# Designing a Minibinder Against a Phasin Domain-Containing Protein

The target is a Phasin domain-containing protein.

Target sequence: MYTDIFKTFNDQTEKTFGPLYQYNQLVAKNFTALTNLQLEAARQYADIGLAQLQANSQIRDVQGLVASGAKQLETMTRISQQMIEDGKKLAELSQEFKAALESLAADANKG

Starting minibinder sequence: MKLVKRLIDKVKEFLKDESSFEERMKKFDVLAKSIKSDIKDALENVTEGDPELIADIKAALTIAPFLLVIAYHHAIN

Backbone model:
Amino acid sequence: MYTDIFKTFNDQTEKTFGPLYQYNQLVAKNFTALTNLQLEAARQYADIGLAQLQANSQIRDVQGLVASGAKQLETMTRISQQMIEDGKKLAELSQEFKAALESLAADANKG
Amino acid sequence: MKLVKRLIDKVKEFLKDESSFEERMKKFDVLAKSIKSDIKDALENVTEGDPELIADIKAALTIAPFLLVIAYHHAIN
Repeated sequence: MYTDIFKTFNDQTEKTFGPLYQYNQLVAKNFTALTNLQLEAARQYADIGLAQLQANSQIRDVQGLVASGAKQLETMTRISQQMIEDGKKLAELSQEFKAALESLAADANKG
Repeated sequence: MKLVKRLIDKVKEFLKDESSFEERMKKFDVLAKSIKSDIKDALENVTEGDPELIADIKAALTIAPFLLVIAYHHAIN
């Protein structure tokens, strides 16, 4: 009799707070993944920009401009390709987050 | 003609694009290639007798990574 009351309370607590806890954990995980991706990208882009600024200040003649320019264009290709891949990762993380929220919403509607 | 202005204008036009994420990312790829092509063409035509073009190319190379970041930010949002 008395143990049934405690079991019922624990079950109601899990039904009420379990989805909220899972939601908070999902939001934290998603925010951490998105934040880390963006910070790493921002650091990489800043480093490249500073390197190019320094390279441009060292150019003394047209031959140097052409050689340095060719290398910088190759770097720009790598940057733009990396940006596209990062955008795909962001889209994948966003879709996974949406799917997980939909699953949590479906579970919350039970009962 | 100012190379820098041409690049800035291309990015400004891209920032007006309100298509879907997938379409914006495809157009970003095209924009990045277009910026590279414009600078490459300028490098192929530069001579010691054209200090204005030399300065223009240096400025374009300096700002291009920043322009790509601006365009990328629009593409993902």

Every verdict on binding here comes from a computed score of a modelled interface, and nothing has been measured.

## p.Phe28Met and p.Lys58Met

Given p.Phe28Met in the binder's helix 2 and p.Lys58Met in its helix 3, the variant is expected to equal the working design, here the starting design, in binding the target. The working design stays as it is. Phe28 packs against target Met83 and Ile84; Met28 keeps only Met83. Lys58 lies against target Ile59, and Met58 adds Leu65. Elsewhere, Tyr72 gains target Tyr45, while Val46 and Ile54 lose Leu65 and Glu48 loses its hydrogen bond to the backbone of Val62. Methionine is nonpolar and suits both places, so gains and losses may simply offset.

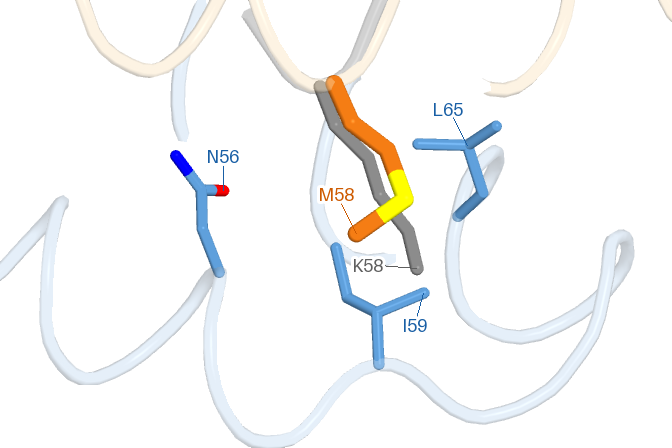
Close-up of p.Lys58Met, with the old side chain in gray, the new one in orange and target residues Asn56, Ile59 and Leu65 in blue. Here and below, any dashes link polar atoms that lie close in one sampled model; the description keeps to bonds found in a majority of the models.

## p.Lys36Arg and p.Leu43Phe

Note: p.Lys36Arg and p.Leu43Phe, both in helix 2, are expected to leave the complex with the target unchanged. The working design is kept. Lys36 packs on target Leu73 and hydrogen-bonds to Thr77; Arg36 does both and also packs on Thr77. Leu43 sits on target Leu65 and Gly69, and the larger Phe43 reaches Val66 and Leu73 as well. Against that, Lys40 loses Leu73 and Val46 loses Leu65. The added contact area probably counts for little because neighboring residues give some up.

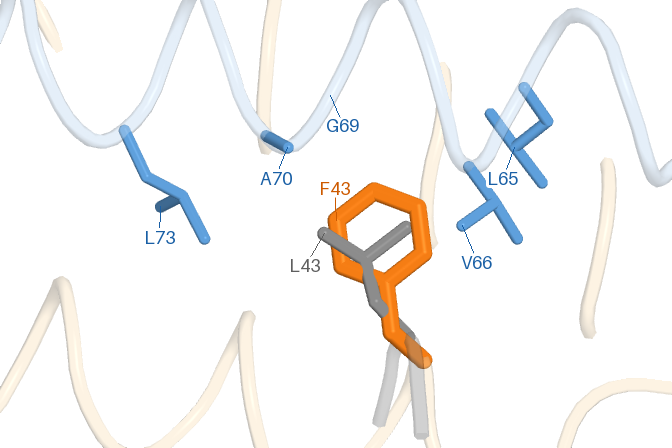
Close-up of p.Leu43Phe beside target residues Leu65, Val66, Gly69, Ala70 and Leu73.

## p.Lys36Ile and p.Tyr72Phe

The variant with p.Lys36Ile in helix 2 and p.Tyr72Phe in helix 3 probably binds the target better, according to the prediction. Both changes are carried forward. Lys36 packs on target Leu73 and hydrogen-bonds to Thr77. Ile36 gives up that bond but packs on Leu73, Met76 and Thr77. Tyr72 hydrogen-bonds to the backbone of target Met83 and Gly87; Phe72 cannot, yet it still packs on both and adds Tyr45. A likely reason is that nonpolar side chains suit this largely nonpolar surface. The changes arrive together, so neither can claim the gain alone.

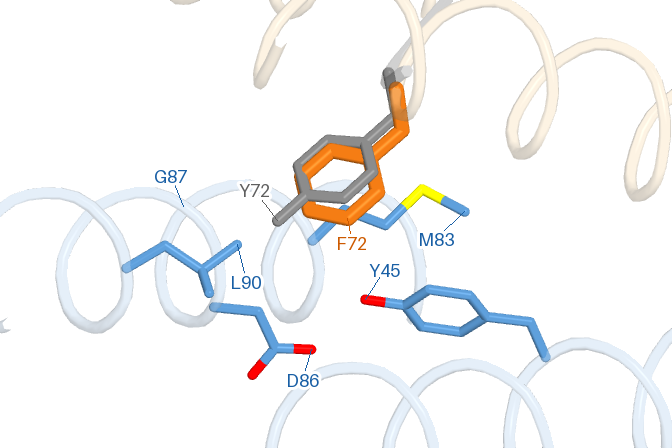
Close-up of p.Tyr72Phe beside target residues Tyr45, Met83, Asp86, Gly87 and Leu90.

## p.Ile54Pro and p.Val69Leu

Given p.Ile54Pro and p.Val69Leu, both in helix 3, the variant is expected to equal the working design in binding the target. Neither change is kept. Ile54 packs on target Val62 and Leu65, which Pro54 only grazes. Val69 packs on target Tyr45, and the longer Leu69 adds Ala42. Ile36 loses Leu73 and Phe72 loses Gly87, while Val46, Lys58 and Ile76 each pick up a contact. A weaker hold at 54 may cancel a better one at 69, but the pair cannot show this.

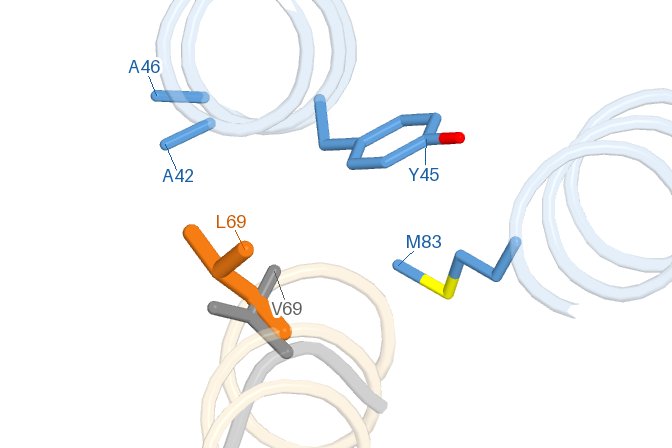
Close-up of p.Val69Leu beside target residues Ala42, Tyr45, Ala46 and Met83.

## p.Asp29Thr, p.Leu61Phe and p.Ala64Ile

Note: p.Asp29Thr in helix 2, with p.Leu61Phe and p.Ala64Ile in helix 3, is expected to weaken the complex with the target. The working design stands. At the changed positions little is lost: Thr29 still packs on target Ile84, Ile64 still packs on Met76, and Phe61 keeps its backbone hydrogen bond to Gln52 and its packing on Gly69 and Gln72, adding Leu73. The losses fall nearby, where Met25 leaves Ile84 and both Ile36 and Ile39 leave Leu73. The two bulkier side chains may push helix 2 away, though no single change can be blamed.

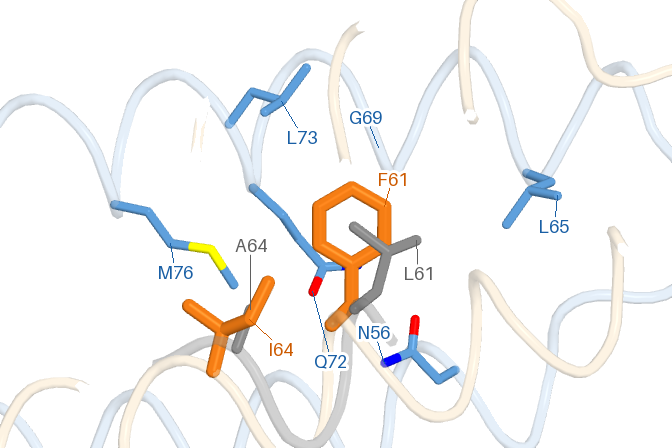
Close-up of p.Leu61Phe and p.Ala64Ile beside target residues Asn56, Leu65, Gly69, Gln72, Leu73 and Met76.

## p.Ile36Val and p.Lys40Arg

The variant with p.Ile36Val and p.Lys40Arg, both in helix 2, probably binds the target about as well as the working design, by the same computed measure. The working design is unchanged. Ile36 packs on target Leu73, Met76 and Thr77, whereas the smaller Val36 holds only Leu73. Arg40 packs on Leu73 just as Lys40 does, and both carry a positive charge. The contacts lost at position 36 would suggest a setback, and the model offers no clear reason why none is predicted.

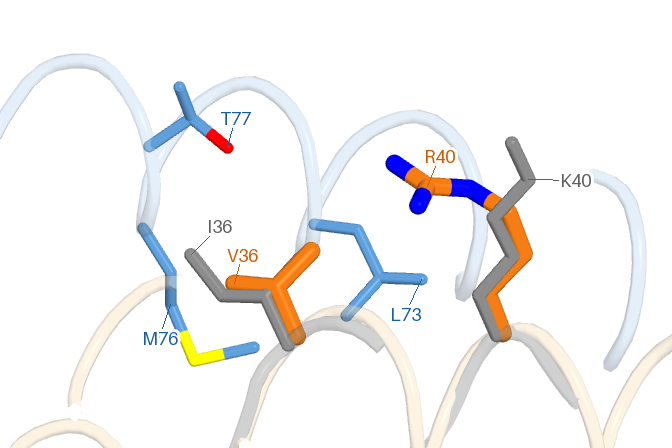
Close-up of p.Ile36Val and p.Lys40Arg beside target residues Leu73, Met76 and Thr77.

## p.Val46Tyr, p.Lys58Gln and p.Thr62Ser

Given p.Val46Tyr in the loop after helix 2, with p.Lys58Gln and p.Thr62Ser in helix 3, the variant is expected to equal the working design in binding the target. None of the three is adopted. Val46 only grazes target Val62, Leu65 and Val66; Tyr46 packs on Val62 and Val66. Lys58 hydrogen-bonds to the backbone of Ile59, while Gln58 bonds to that of Asn56 and packs on Leu65. Ser62 keeps the hydrogen bond to Asn56 but loses the packing on Leu53, plausibly because it lacks threonine's methyl group. Gains and losses look balanced.

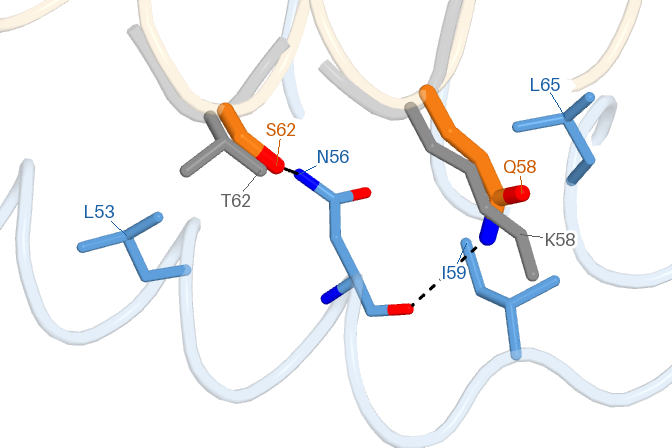
Close-up of p.Lys58Gln and p.Thr62Ser beside target residues Leu53, Asn56, Ile59 and Leu65.

## p.Pro65Arg and p.Phe72Tyr

Note: p.Pro65Arg and p.Phe72Tyr, both in helix 3, are expected to weaken the complex with the target by a large margin. The working design is retained. Pro65 packs on target Gly49 and Met76. Arg65 packs on Ile48 and Met76 and hydrogen-bonds to Gln52 and Gln72, so it does not lack contacts. Yet Leu61 loses its backbone hydrogen bond to Gln52, and residue 72 loses its packing on Tyr45 and Gly87. A long, charged side chain may be a poor fit where a compact one sat, but the two changes are not separated here.

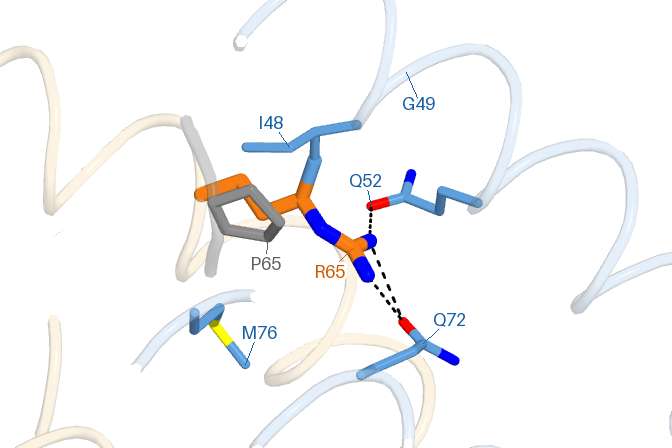
Close-up of p.Pro65Arg beside target residues Ile48, Gly49, Gln52, Gln72 and Met76.

## p.Ile54Leu, p.Ala64Leu and p.Ile76Asp

The variant with p.Ile54Leu, p.Ala64Leu and p.Ile76Asp, all in helix 3, probably binds the target about equally well, as modelled. The working design carries on. Leu54 keeps target Val62 but loses Leu65. Leu64 packs on Met76, as Ala64 does. Ile76 packs on Leu90, which Asp76 merely grazes. Elsewhere, Asp29 gains a hydrogen bond to target Gln81, while Leu61 loses its backbone bond to Gln52. Aspartate is a weak partner for leucine, but position 76 lies near the binder's end, where the cost may be small.

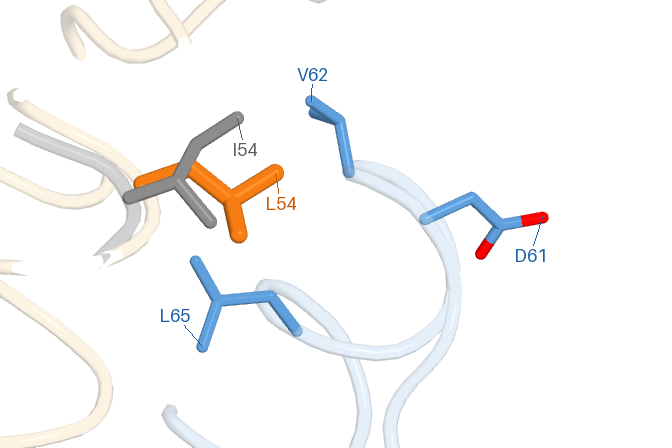
Close-up of p.Ile54Leu beside target residues Asp61, Val62 and Leu65.

## p.Thr47Ser, p.Leu68Phe and p.Phe72Tyr

Given p.Thr47Ser in the loop before helix 3, with p.Leu68Phe and p.Phe72Tyr in that helix, the variant is expected to equal the working design in binding the target. No change is taken up. Ser47, like Thr47, just grazes target Val62. Leu68 packs on Met83, and the larger Phe68 adds Met76 and Ser80. Tyr72 regains hydrogen bonds to the backbone of Met83 and Gly87 but loses Tyr45. Since p.Phe72Tyr is tolerated in this company, p.Pro65Arg becomes the likelier source of the earlier large loss, without being proved so.

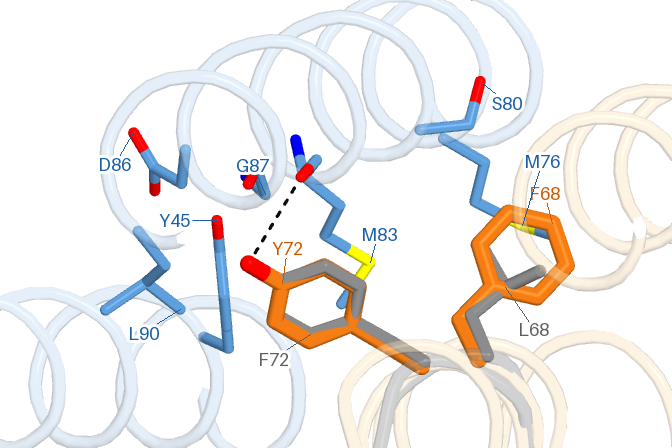
Close-up of p.Phe72Tyr and p.Leu68Phe beside target residues Tyr45, Met76, Ser80, Met83, Asp86, Gly87 and Leu90.

## p.Phe14His and p.Glu23Lys

Note: p.Phe14His in helix 1 and p.Glu23Lys in helix 2 are expected to leave the complex with the target unchanged. The working design remains. Neither position holds a lasting contact with the target, before or after the change. The one difference at the interface is that Leu68 gains target Met76. Side chains this far from the target probably have little direct say in binding, even when, as at position 23, the charge is reversed.

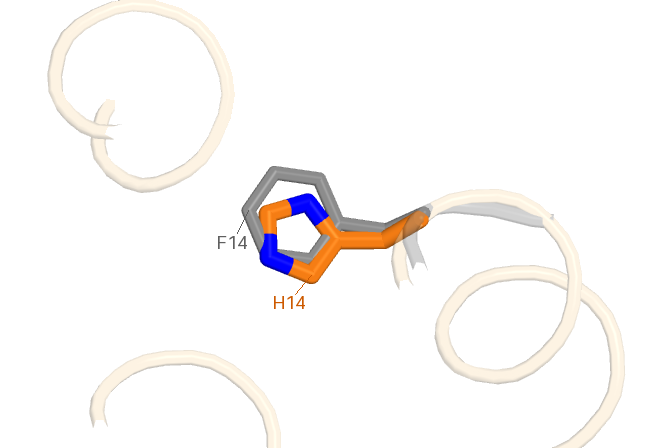
Close-up of p.Phe14His, with no target residue close enough to be drawn.

## p.Phe21Met and p.Phe72Leu

The variant with p.Phe21Met in helix 2 and p.Phe72Leu in helix 3 probably binds the target about equally well, the prediction suggests. The working design does not change. Phe21 packs on target Gly87 and Ala91, and Met21 keeps only Ala91. Phe72 packs on Tyr45, Met83 and Gly87, and Leu72 keeps the first two. Leu43 also loses Val66. Both replacements are nonpolar, which may be why the modest loss of contact goes unpunished.

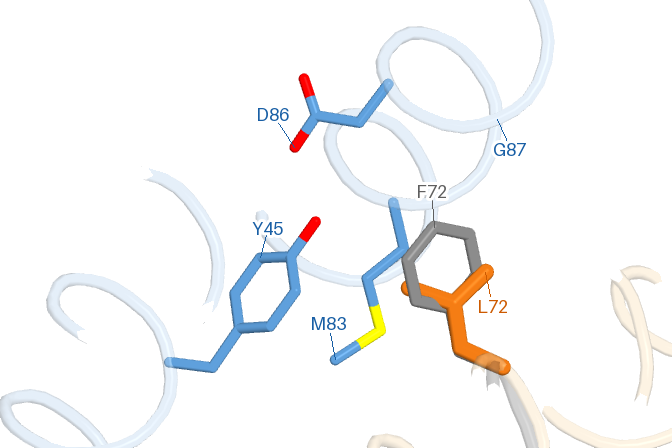
Close-up of p.Phe72Leu beside target residues Tyr45, Met83, Asp86 and Gly87.

## p.Phe21Lys, p.Ile57Asn and p.Ile76Gln

Given p.Phe21Lys in helix 2, with p.Ile57Asn and p.Ile76Gln in helix 3, the variant is expected to equal the working design in binding the target. All three are set aside. Lys21 has no lasting contact, whereas Phe21 packs on target Gly87 and Ala91. Asn57 still packs on Leu65, and Gln76 only grazes Gly87 and Leu90. Val46 gains Val62 and Leu65, but Glu48 now lies near Asp61, which has the same charge. Three nonpolar side chains turn polar at no predicted cost, and the contacts do not explain why.

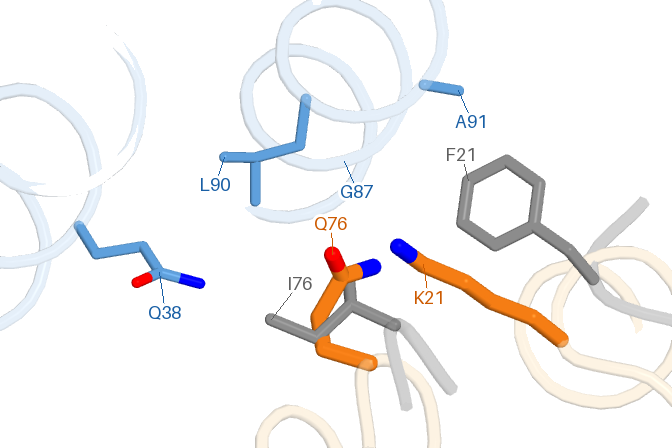
Close-up of p.Ile76Gln and p.Phe21Lys beside target residues Gln38, Gly87, Leu90 and Ala91.

## p.Ser19Gly and p.Glu48Asp

Note: p.Ser19Gly, in the loop before helix 2, and p.Glu48Asp, in the loop before helix 3, are expected to leave the complex with the target unchanged. The working design is kept. Position 19 has no lasting contact with either residue. Asp48 packs on target Val62 just as Glu48 does. The two acids carry the same charge and differ by a single carbon in length, so a similar result is unsurprising.

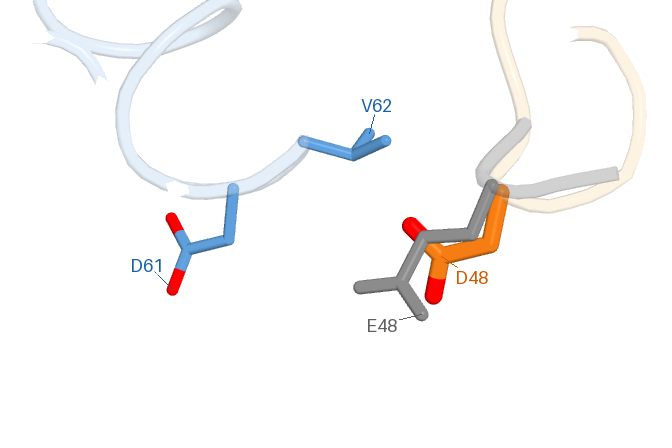
Close-up of p.Glu48Asp beside target residues Asp61 and Val62.

## p.Phe21Met and p.Asp29Glu

The variant with p.Phe21Met and p.Asp29Glu, both in helix 2, probably binds the target better, in the model's estimate. Both changes join the working design. Met21 packs on target Leu90 and Ala91, where Phe21 has Gly87 and Ala91. Glu29 still packs on Ile84, as Asp29 does, and forms a salt bridge with Lys88. Glutamate's extra length may let its negative charge meet the lysine. p.Phe21Met brought no gain beside p.Phe72Leu, which hints at p.Asp29Glu, but neither change has been tried alone.

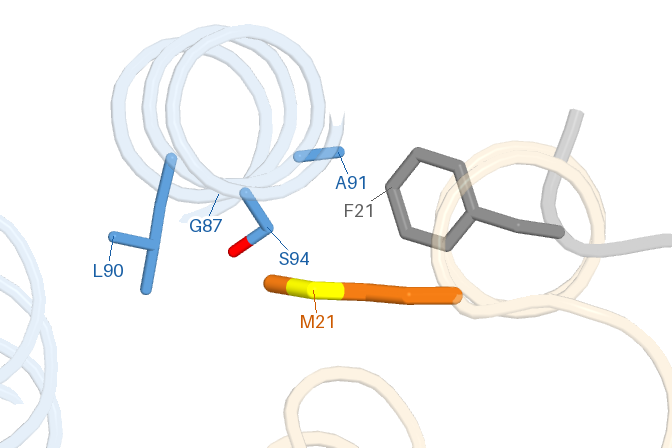
Close-up of p.Phe21Met beside target residues Gly87, Leu90, Ala91 and Ser94.

## p.Leu43Val and p.Leu61Thr

Given p.Leu43Val in helix 2 and p.Leu61Thr in helix 3, the variant is expected to fall far short of the working design in binding the target. The working design is untouched. Leu43 packs on target Leu65, Val66, Gly69 and Leu73; Val43 keeps only Val66. Leu61 packs on Gly69, Gln72 and Leu73 and makes a backbone hydrogen bond to Gln52, but Thr61 merely grazes Gln52, Asn56 and Gln72. The salt bridge from Glu29 to Lys88 disappears too. Smaller side chains probably leave the center of the interface poorly filled, though the two effects cannot be told apart.

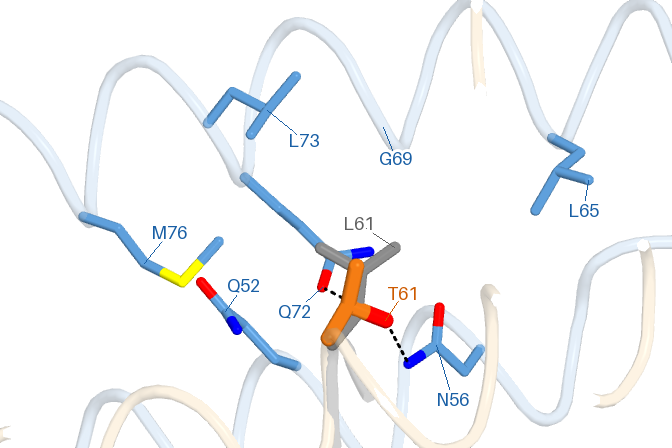
Close-up of p.Leu61Thr beside target residues Gln52, Asn56, Leu65, Gly69, Gln72, Leu73 and Met76.

## p.Glu22Lys, p.Val69Leu and p.His73Asn

Note: p.Glu22Lys in helix 2, with p.Val69Leu and p.His73Asn in helix 3, is expected to strengthen the complex with the target. All three enter the working design. Glu22 hydrogen-bonds to target Gln95, while Lys22 only grazes Ala91 and Gln95. Val69 packs on Ala42 and Tyr45, and Leu69 adds Ala41. Asn73 grazes Gln38, as His73 does. Met21 gains Ser94 and Ile76 gains Leu90. The larger nonpolar surface at 69 may help, but p.Val69Leu brought no gain beside p.Ile54Pro, so the credit stays shared.

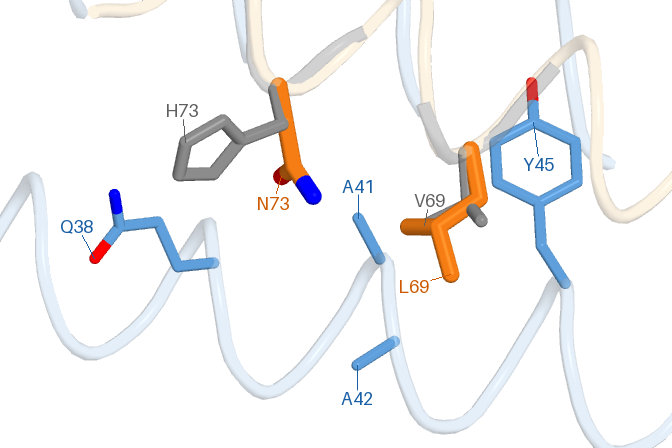
Close-up of p.Val69Leu and p.His73Asn beside target residues Gln38, Ala41, Ala42 and Tyr45.

## The final design

The last working design is the best overall, and it is predicted to bind far better than the starting design. It carries Met21, Lys22, Glu29, Ile36, Leu69, Phe72 and Asn73.

Final minibinder sequence: MKLVKRLIDKVKEFLKDESSMKERMKKFEVLAKSIISDIKDALENVTEGDPELIADIKAALTIAPFLLLIAFNHAIN

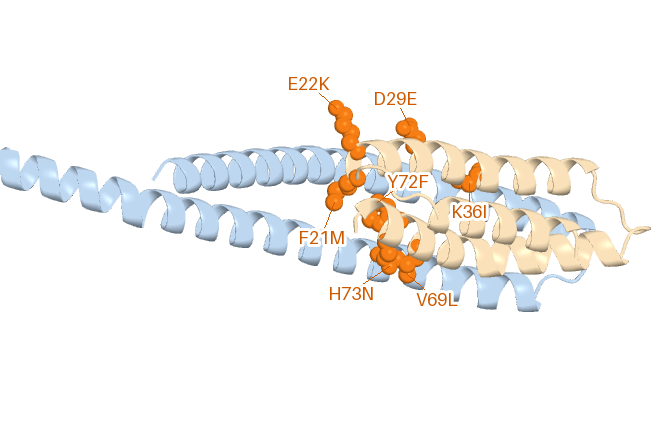
The whole final complex, with the target in pale blue, the binder in pale orange and the side chains that differ from the start as orange spheres.

## What this target wants from a binder

The predictions favor a nonpolar face built from the binder's helices 2 and 3. At its center, Leu43 and Leu61 cover target Leu65, Gly69 and Leu73. Keep both as leucine: shrinking them together is predicted to be very costly. Phenylalanine is tolerated at 43, but at 61 it appears only in a weaker trio.

Position 36 suits a nonpolar side chain against Leu73, Met76 and Thr77; isoleucine arrives with a gain, and valine seems to serve. Position 72 wants a sizeable, mostly nonpolar side chain near Met83. Phenylalanine is the choice carried forward, while tyrosine and leucine can be tolerated. Leucine at 69 suits Ala41, Ala42 and Tyr45, though its benefit is not isolated.

Charge appears most useful at position 29, where glutamate can pair with target Lys88. Methionine at 21 goes with it in the best design, but its own share is unknown.

Keep position 65 compact. Arginine there coincides with a large predicted loss, despite new hydrogen bonds, so a count of contacts alone is a poor guide. Be wary, too, of adding bulk at 61 and 64 together.

Positions 54, 58 and 76 accept several replacements with little predicted effect, as do 14, 19 and 23, which lie away from the target. These are the places where the predictions leave most freedom for other design needs.